# Designing a nanobody against sirohydrochlorin cobaltochelatase

The target is sirohydrochlorin cobaltochelatase from Burkholderiaceae.

Target sequence: MVLFAHGSRQNTWRMPFDVIAQKVSERHPNVQVELAFLEFMTPTLTESLNTLAGQGIVSINIVPLFFGVGNHVARDLDALIQSFTDAHPHVQLTVAPAVGQSPVVLEAMADYAGSLLG

Starting nanobody, numbered sequentially rather than by an antibody scheme: QVQLQESGGGTVQPGGSLKLSCSAAPELLSGLSRMGWFRQAPGQEREFVAGIFKADGSPYYADSVKGRFTISRDNAMNAVYLQMNSVKAEDTAVYYCAAILRRFIGGSIVINTYWGQGTQVTVSS

Here is the predicted structure of the unmutated complex.
């Protein structure tokens, strides 16, 4: 599983994503969990995917940790996926919906916002 | 199981020409994103050669074959072709037809590659 985030020039940007990755790893100890970034931080998505393919992993799930996916990000992701698939055609990729499409995430965010009212 | 069948392989002299064909089973057409050719020389990993998109028929090529190889398709995308011109010794390999499918399953996009059996191309004097 590759948890995929935007990245930032500010090093502290990654801290919430590190927490998410740790929680997934603790709850699913038999799953290899990687955190990767679109830009500014390492590993990039391409670097992470290439590393997993080099280890002989044949099935990779990409989970975009974006609230929404704009046209620029969607085009960059499509290009990355095409290039990776052409270089490592034996690997099956699955791209999950962005977390902003998850009812569980939206409910949790609404609960958090509501908790500030009182 | 998905069926892709290659044909047209054989022995060709350096500088010569060869045309490869690949036919695809009808069940591949649902979800088909692109078709293409990969090749594998002894002791090497399988490498991309050329691809063609279903949506608009746009071809694209590995740098090592640009200007020498041409990929094409029939209108129904039931077959793709690789015209190999000005062949070199380094083009010797097993050539595999591939179909790259992009399917929407349970809200996720699943990308798989399906393969033919391969056809041998040997460039020798």
């Amino acid at each position: 599983m590759v948890l995929f985030a935007h990245g930032s020039r500010q090093n502290t940007w990654r801290m919430p994503f590190d927490v998410i990755a740790q929680k997934v790893s603790e709850r699913h100890p038999n799953v290899q969990v990687e955190l990767a970034f679109l830009e500014f931080m390492t590993p990039t998505l391409t670097e992470s995917l290439n590393t997993l393919a080099g280890q002989g992993i044949v099935s990779i799930n990409i989970v975009p940790l974006f609230f929404g996916v704009g046209n620029h990000v969607a085009r960059d992701l499509d290009a990355l996926i095409q290039s990776f698939t052409d270089a490592h055609p034996h690997v099956q990729l699955t791209v999950a919906p962005a977390v902003g499409q998850s009812p569980v995430v939206l409910e949790a965010m609404a609960d958090y916002a509501g908790s500030l009212l009182g | 199981q998905v069926q892709l069948q290659e044909s047209g392989g054989g022995t060709v002299q350096p500088g010569g020409s060869l045309k490869l064909s690949c036919s695809a089973a009808p069940e591949l057409l649902s979800g088909l994103s692109r078709m293409g050719w990969f090749r594998q020389a002894p002791g090497q990993e399988r490498e991309f050669v050329a691809g063609i998109f279903k949506a608009d028929g746009s071809p694209y090529y590995a740098d090592s074959v640009k200007g020498r190889f041409t990929i094409s398709r029939d209108n129904a995308m039931n077959a793709v072709y690789l015209q190999m011109n000005s062949v070199k010794a380094e083009d010797t390999a097993v050539y595999y037809c591939a179909a790259i499918l992009r399917r929407f399953i349970g809200g996720s996009i699943v990308i798989n590659t399906y393969w033919g059996q391969g056809t041998q191309v040997t460039v020798s004097s």

All structures and binding outcomes here are computer predictions, not measurements.

## 1. R34N, S108A and V110H

The nanobody's R34, in CDR1, forms a salt bridge with D86 and rests against Q82, both on a target helix. In CDR3, S108 grazes target residues T94 to P97, and V110 lies against target Q92. They become asparagine, alanine and histidine, respectively.

Together the changes are predicted to be harmful, so the starting design remains the current lead. The variant has no reliable placement on the target. Losing the salt bridge is a plausible cause, since asparagine is short and neutral, but the other changes may contribute.

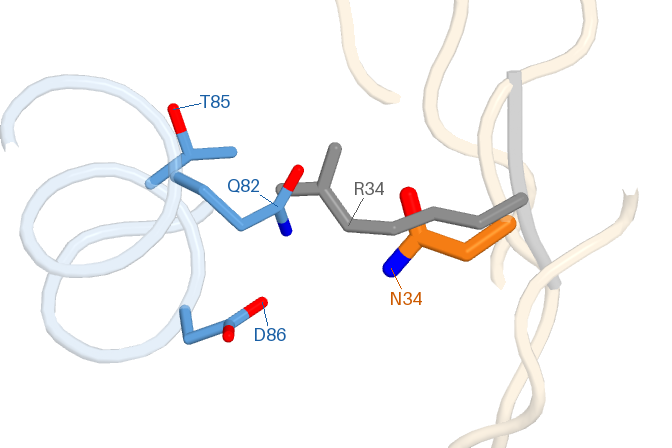
R34N is shown with target Q82, T85 and D86, with the old side chain gray, the new one orange and target residues blue. Only one of the repeated predictions is pictured each time, with dashes for its possible hydrogen bonds; the text follows the consensus of the predictions, so the two can differ.

## 2. S108P

Proline replaces the binder's S108, which skims target T94 to P97.

This change is predicted to be very harmful, and the binding geometry becomes uncertain. The next binder residue, I109, makes a backbone hydrogen bond with V95 on a target strand. Proline restricts backbone angles and may keep CDR3 from lining up there.

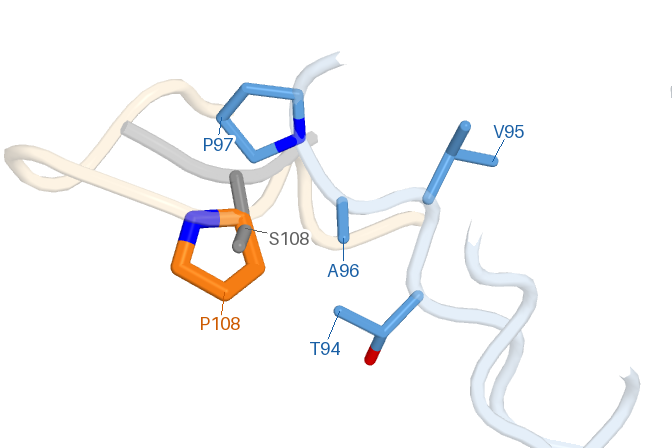
S108P is shown beside target T94, V95, A96 and P97.

## 3. R34Y

Tyrosine takes the place of the binder's R34, which contacts target Q82 and pairs with the charge of target D86.

The substitution is predicted to be strongly harmful, leaving no trustworthy picture of the complex. Tyrosine cannot form the salt bridge, and its rigid ring may fit poorly where a flexible chain lay. This single change suggests that arginine's charge, shape or both matter here.

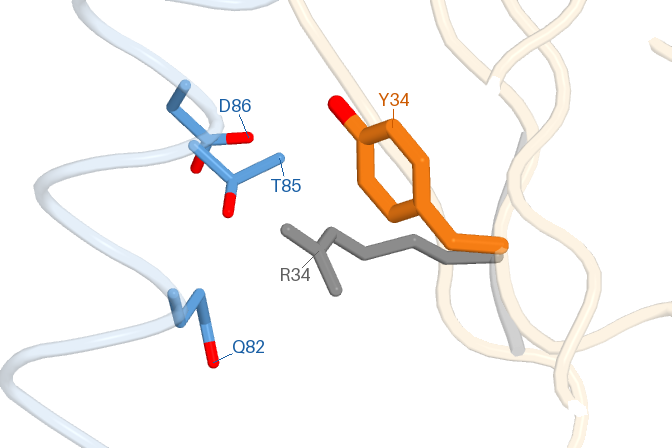
R34Y is overlaid on the current lead's pose, near target Q82, T85 and D86.

## 4. F53W, S108T and I109T

F53 in CDR2, which leans on target Q82, grows to tryptophan. In CDR3, threonines replace S108, loosely touching target T94 to P97, and I109, whose backbone bonds to target V95.

The combination is predicted to be harmful, and its contacts cannot be assigned with confidence. Tryptophan might crowd the helix, or a more polar side chain at binder position 109 might suit the target's valine less well. This variant cannot separate those possibilities.

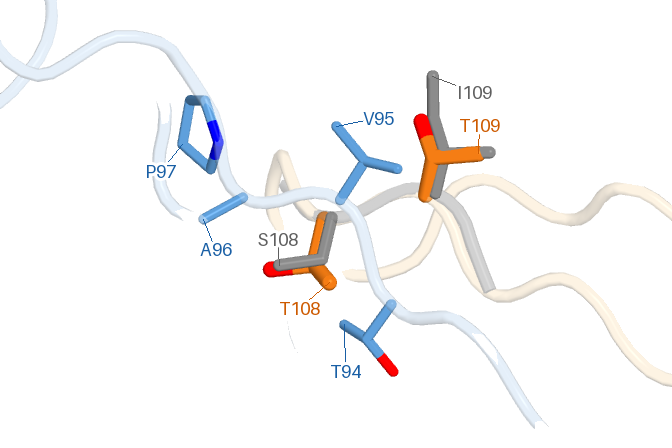
S108T and I109T appear alongside target T94 to P97.

## 5. S108Y, I109V and V110T

Consecutive CDR3 residues change along the target strand. S108 brushes target T94 to P97, I109 pairs with the backbone of target V95, and V110 meets target Q92.

This set is predicted to be harmful, and no dependable bound arrangement emerges. Valine and threonine both suit strands, so the cost may lie in reduced nonpolar surface, though the bulky tyrosine could also be responsible.

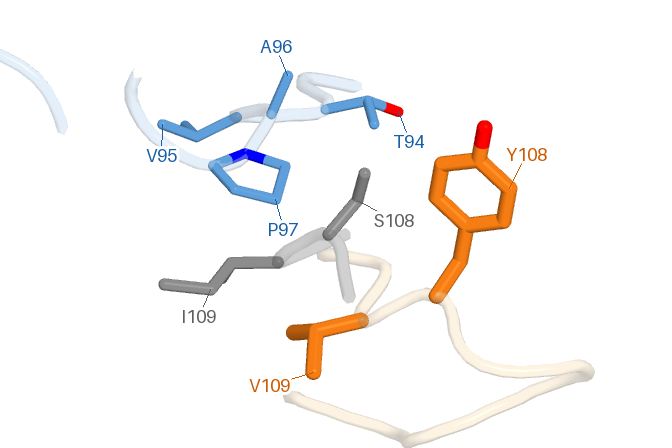
S108Y and I109V are superimposed on the current lead's pose, beside target T94 to P97.

## 6. S108E and I109P

Glutamate replaces the binder's S108, at the fringe of target T94 to P97. Proline replaces its neighbour I109, the backbone partner of target V95.

The pair is predicted to be severely harmful, with the nanobody's position left unresolved. Proline has no amide hydrogen to donate and tends to interrupt strands, so it probably disturbs the backbone pairing. A charge beside the target's nonpolar A96 and P97 may add to the cost.

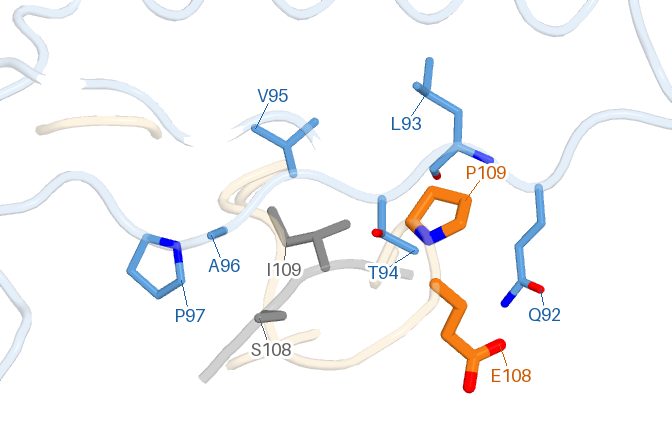
I109P and S108E are drawn with target Q92 to P97.

## 7. N112L

N112 in CDR3 sits against target Q92. It becomes leucine, which is similar in size but nonpolar.

The swap is predicted to be harmless, but it brings no gain and is not kept. L112 makes no lasting contact with the target, which suggests that asparagine's contact contributes little.

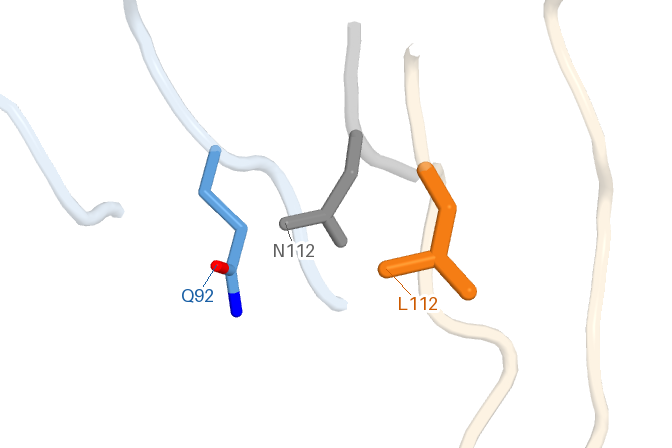
N112L is shown near target Q92.

## 8. Y60Q

Y60 in CDR2 both lies against target D86 and hydrogen-bonds to it. Here it becomes glutamine.

On its own, this change is predicted to be harmful, and the variant cannot be placed reliably. Glutamine can also donate hydrogen bonds, but it probably lacks the reach and broad surface that tyrosine offers the aspartate.

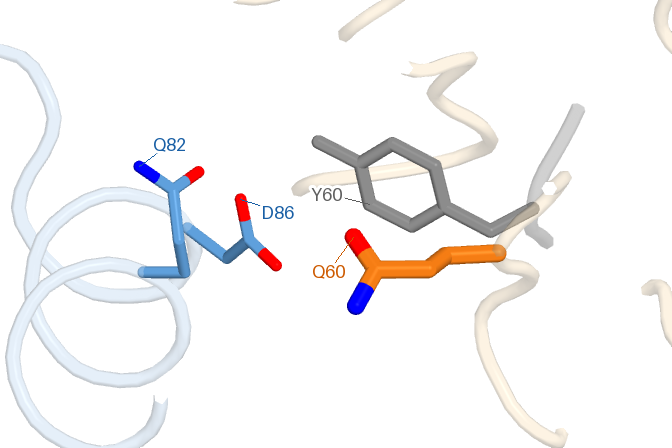
Y60Q appears with target Q82 and D86.

## 9. N112R

The binder's N112, resting against target Q92, becomes a long, positively charged arginine.

Arginine is predicted to be helpful, and this variant becomes the current lead. R112 makes only glancing contact with target Q92, so the contacts do not explain the gain.

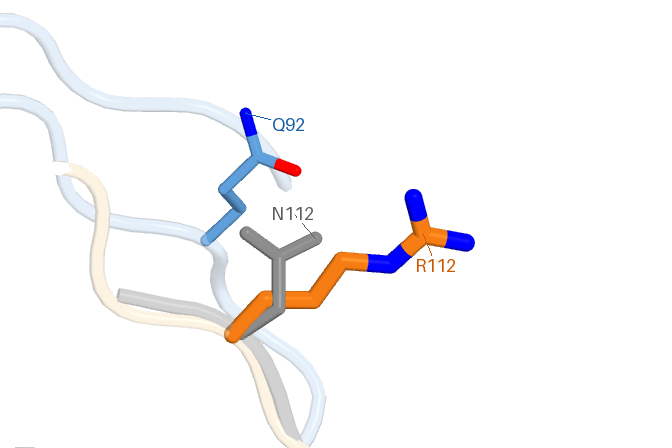
N112R is drawn beside target Q92.

## 10. S108F

On the current lead, now carrying R112, phenylalanine replaces S108, which only skims target T94 to P97.

The change is predicted to be harmless, performing about as well as serine, and is not carried forward. F108 settles against target T94, A96 and P97, and the binder's I109 gains packing against target V95. However, the binder's V110 loses its contact with target T94. The ring seems to fit this largely nonpolar patch, but gains and losses may cancel.

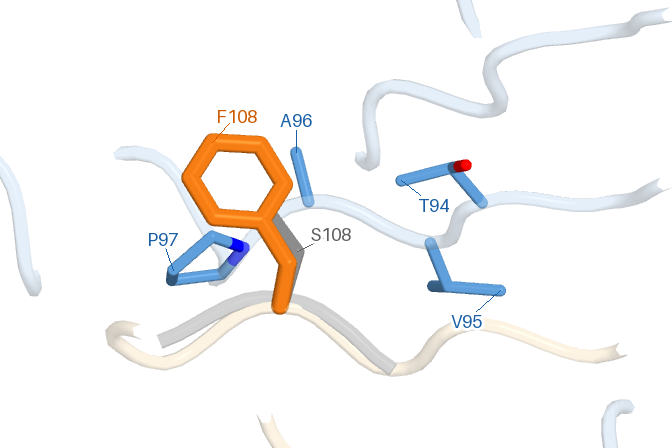
S108F is shown with target T94, V95, A96 and P97.

## 11. I109T, R112Q and T113V

These changes all fall in CDR3. In the current lead, I109 pairs with the backbone of target V95, R112 brushes target Q92, and T113 hydrogen-bonds to the backbone of target P89.

Taken together, they are predicted to be very harmful, and no convincing complex results. I109T also occurs in variant 4, which casts suspicion on a polar side chain there. It is not isolated in either case, however, and this variant also gives up the helpful arginine and the hydroxyl of binder T113.

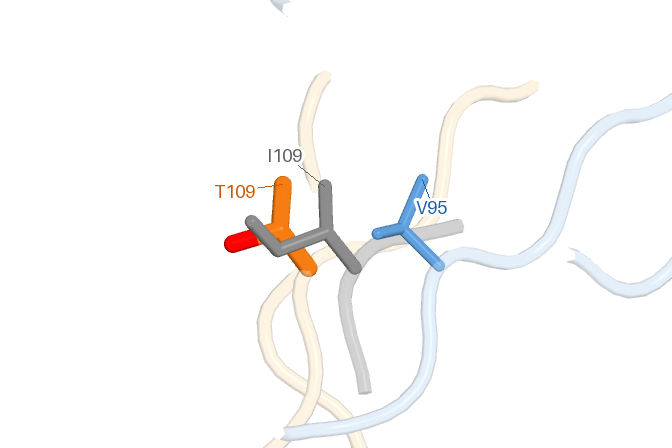
I109T is laid over the current lead's pose, next to target V95.

## 12. R34L, I100K and R112L

Leucines replace the binder's R34, the salt-bridge partner of target D86, and R112, which grazes target Q92. Lysine replaces I100 in CDR3, which rests on target T85.

This variant's changes are predicted to be highly harmful, leaving its contacts uncertain. As in variants 1 and 3, the lost salt bridge is a likely contributor. Lysine may also put a charge where nonpolar packing is preferred, and the benefit of the binder's R112 is presumably lost.

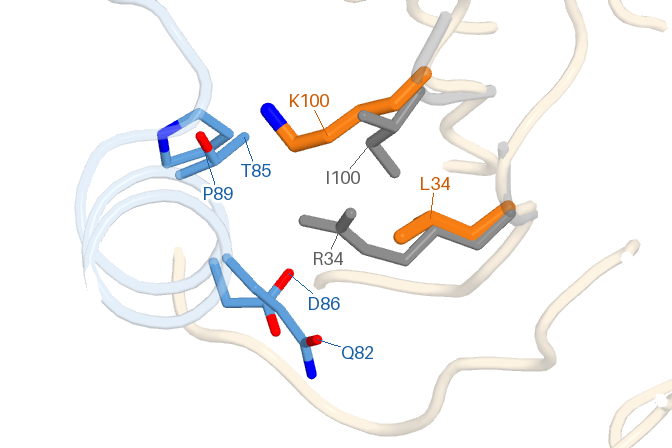
R34L and I100K are overlaid on the current lead's pose, with target Q82, T85, D86 and P89.

## 13. G31S, S108F and T113V

G31 in CDR1 has no persistent contact with the target. In CDR3, S108 lightly touches target T94 to P97, and T113 hydrogen-bonds to the backbone of target P89.

The combination is predicted to be helpful, and all three changes join R112 in the current lead. S31 still makes no stable contact, F108 lies against target A96 and P97, and V113 loses the hydrogen bond and just grazes target T85 and P89. Elsewhere in the binder, R34 gains a hydrogen bond to the backbone of target Q82 and I109 gains packing against target V95, while V110 loses its packing against target Q92.

Because S108F alone brings no gain, the benefit probably involves G31S, T113V or an interplay among the changes. The hydrogen bond from binder T113 appears dispensable in this setting.

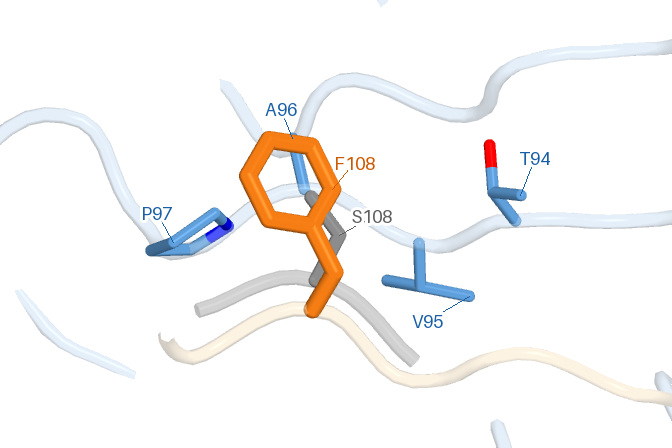
S108F appears beside target T94 to P97.

## 14. Y60T, V110T and V113I

Threonines replace the binder's Y60, hydrogen-bonded to target D86, and V110, now lying against target T94. Its V113, in faint contact with target T85 and P89, grows to isoleucine.

These changes are predicted to be strongly harmful, with no reliable bound structure, and are dropped. Threonine is probably too short to replace tyrosine at target D86, in line with variant 8. Added polarity at binder position 110 or bulk at 113 may contribute too.

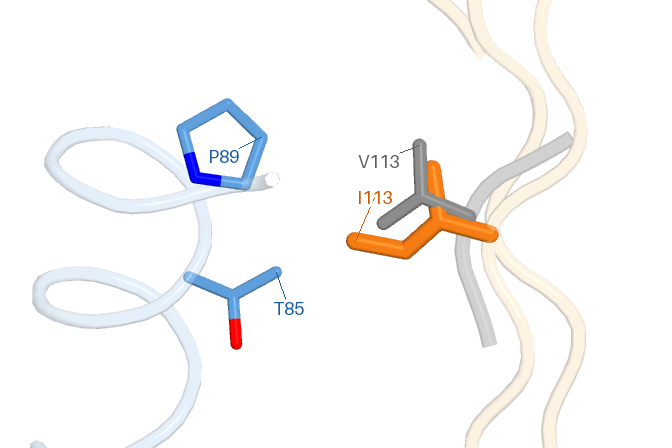
V113I is superimposed on the current lead's pose, near target T85 and P89.

## 15. F104E and R112Y

In CDR3, glutamate replaces F104, which has no consistent target contact, and tyrosine replaces R112, which skims target Q92.

The pair is predicted to be helpful, and both changes enter the current lead. E104 makes no lasting contact either, and Y112 only brushes target Q92. The contacts at these positions leave the improvement unexplained, and neither change can be credited alone.

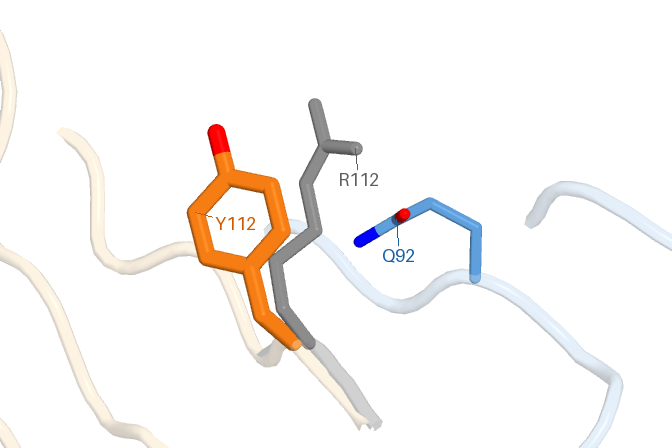
R112Y is shown next to target Q92.

## What this target wants from a binder

Variant 15 is the best design overall, differing from the start by G31S, F104E, S108F, N112Y and T113V. Its predicted binding is far better than the starting design's, although confidence in its modelled interface is only moderate.

Final sequence: QVQLQESGGGTVQPGGSLKLSCSAAPELLSSLSRMGWFRQAPGQEREFVAGIFKADGSPYYADSVKGRFTISRDNAMNAVYLQMNSVKAEDTAVYYCAAILRREIGGFIVIYVYWGQGTQVTVSS

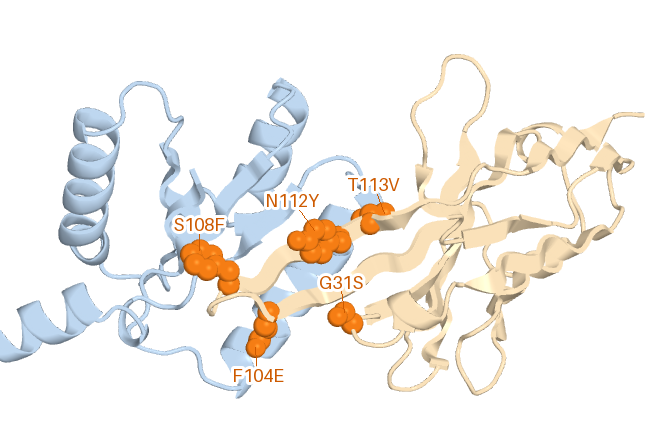
The whole final complex is shown with the target pale blue, the binder pale orange and the side chains that differ from the start as orange spheres.

At the target helix, the predictions favor keeping the binder's long, positive R34 and its aromatic hydrogen-bond donor Y60, both directed at target D86. Around them, the binder's nonpolar F38, F48, F53 and I100 cover target Q82, T85, D86 and P89. The binder's R102 forms a salt bridge with target D78, and its W115 meets target P89 and H90. These surrounding contacts are modelled but not tested individually.

At the target strand, the predictions favor a CDR3 whose hydrophobic I109 and I111 pair by their backbones with target V95 and L93. Phenylalanine at binder position 108 fits over target T94, A96 and P97, though it gives no gain alone. Binder position 112 is more permissive, accepting leucine, favoring arginine over asparagine, and carrying tyrosine alongside E104 in the best design.

The predictions argue against replacing the binder's R34 or Y60 and against proline at its positions 108 or 109. Smaller or more polar side chains at binder positions 109 and 110 also look unfavorable, although all the evidence at those two positions comes from combined changes.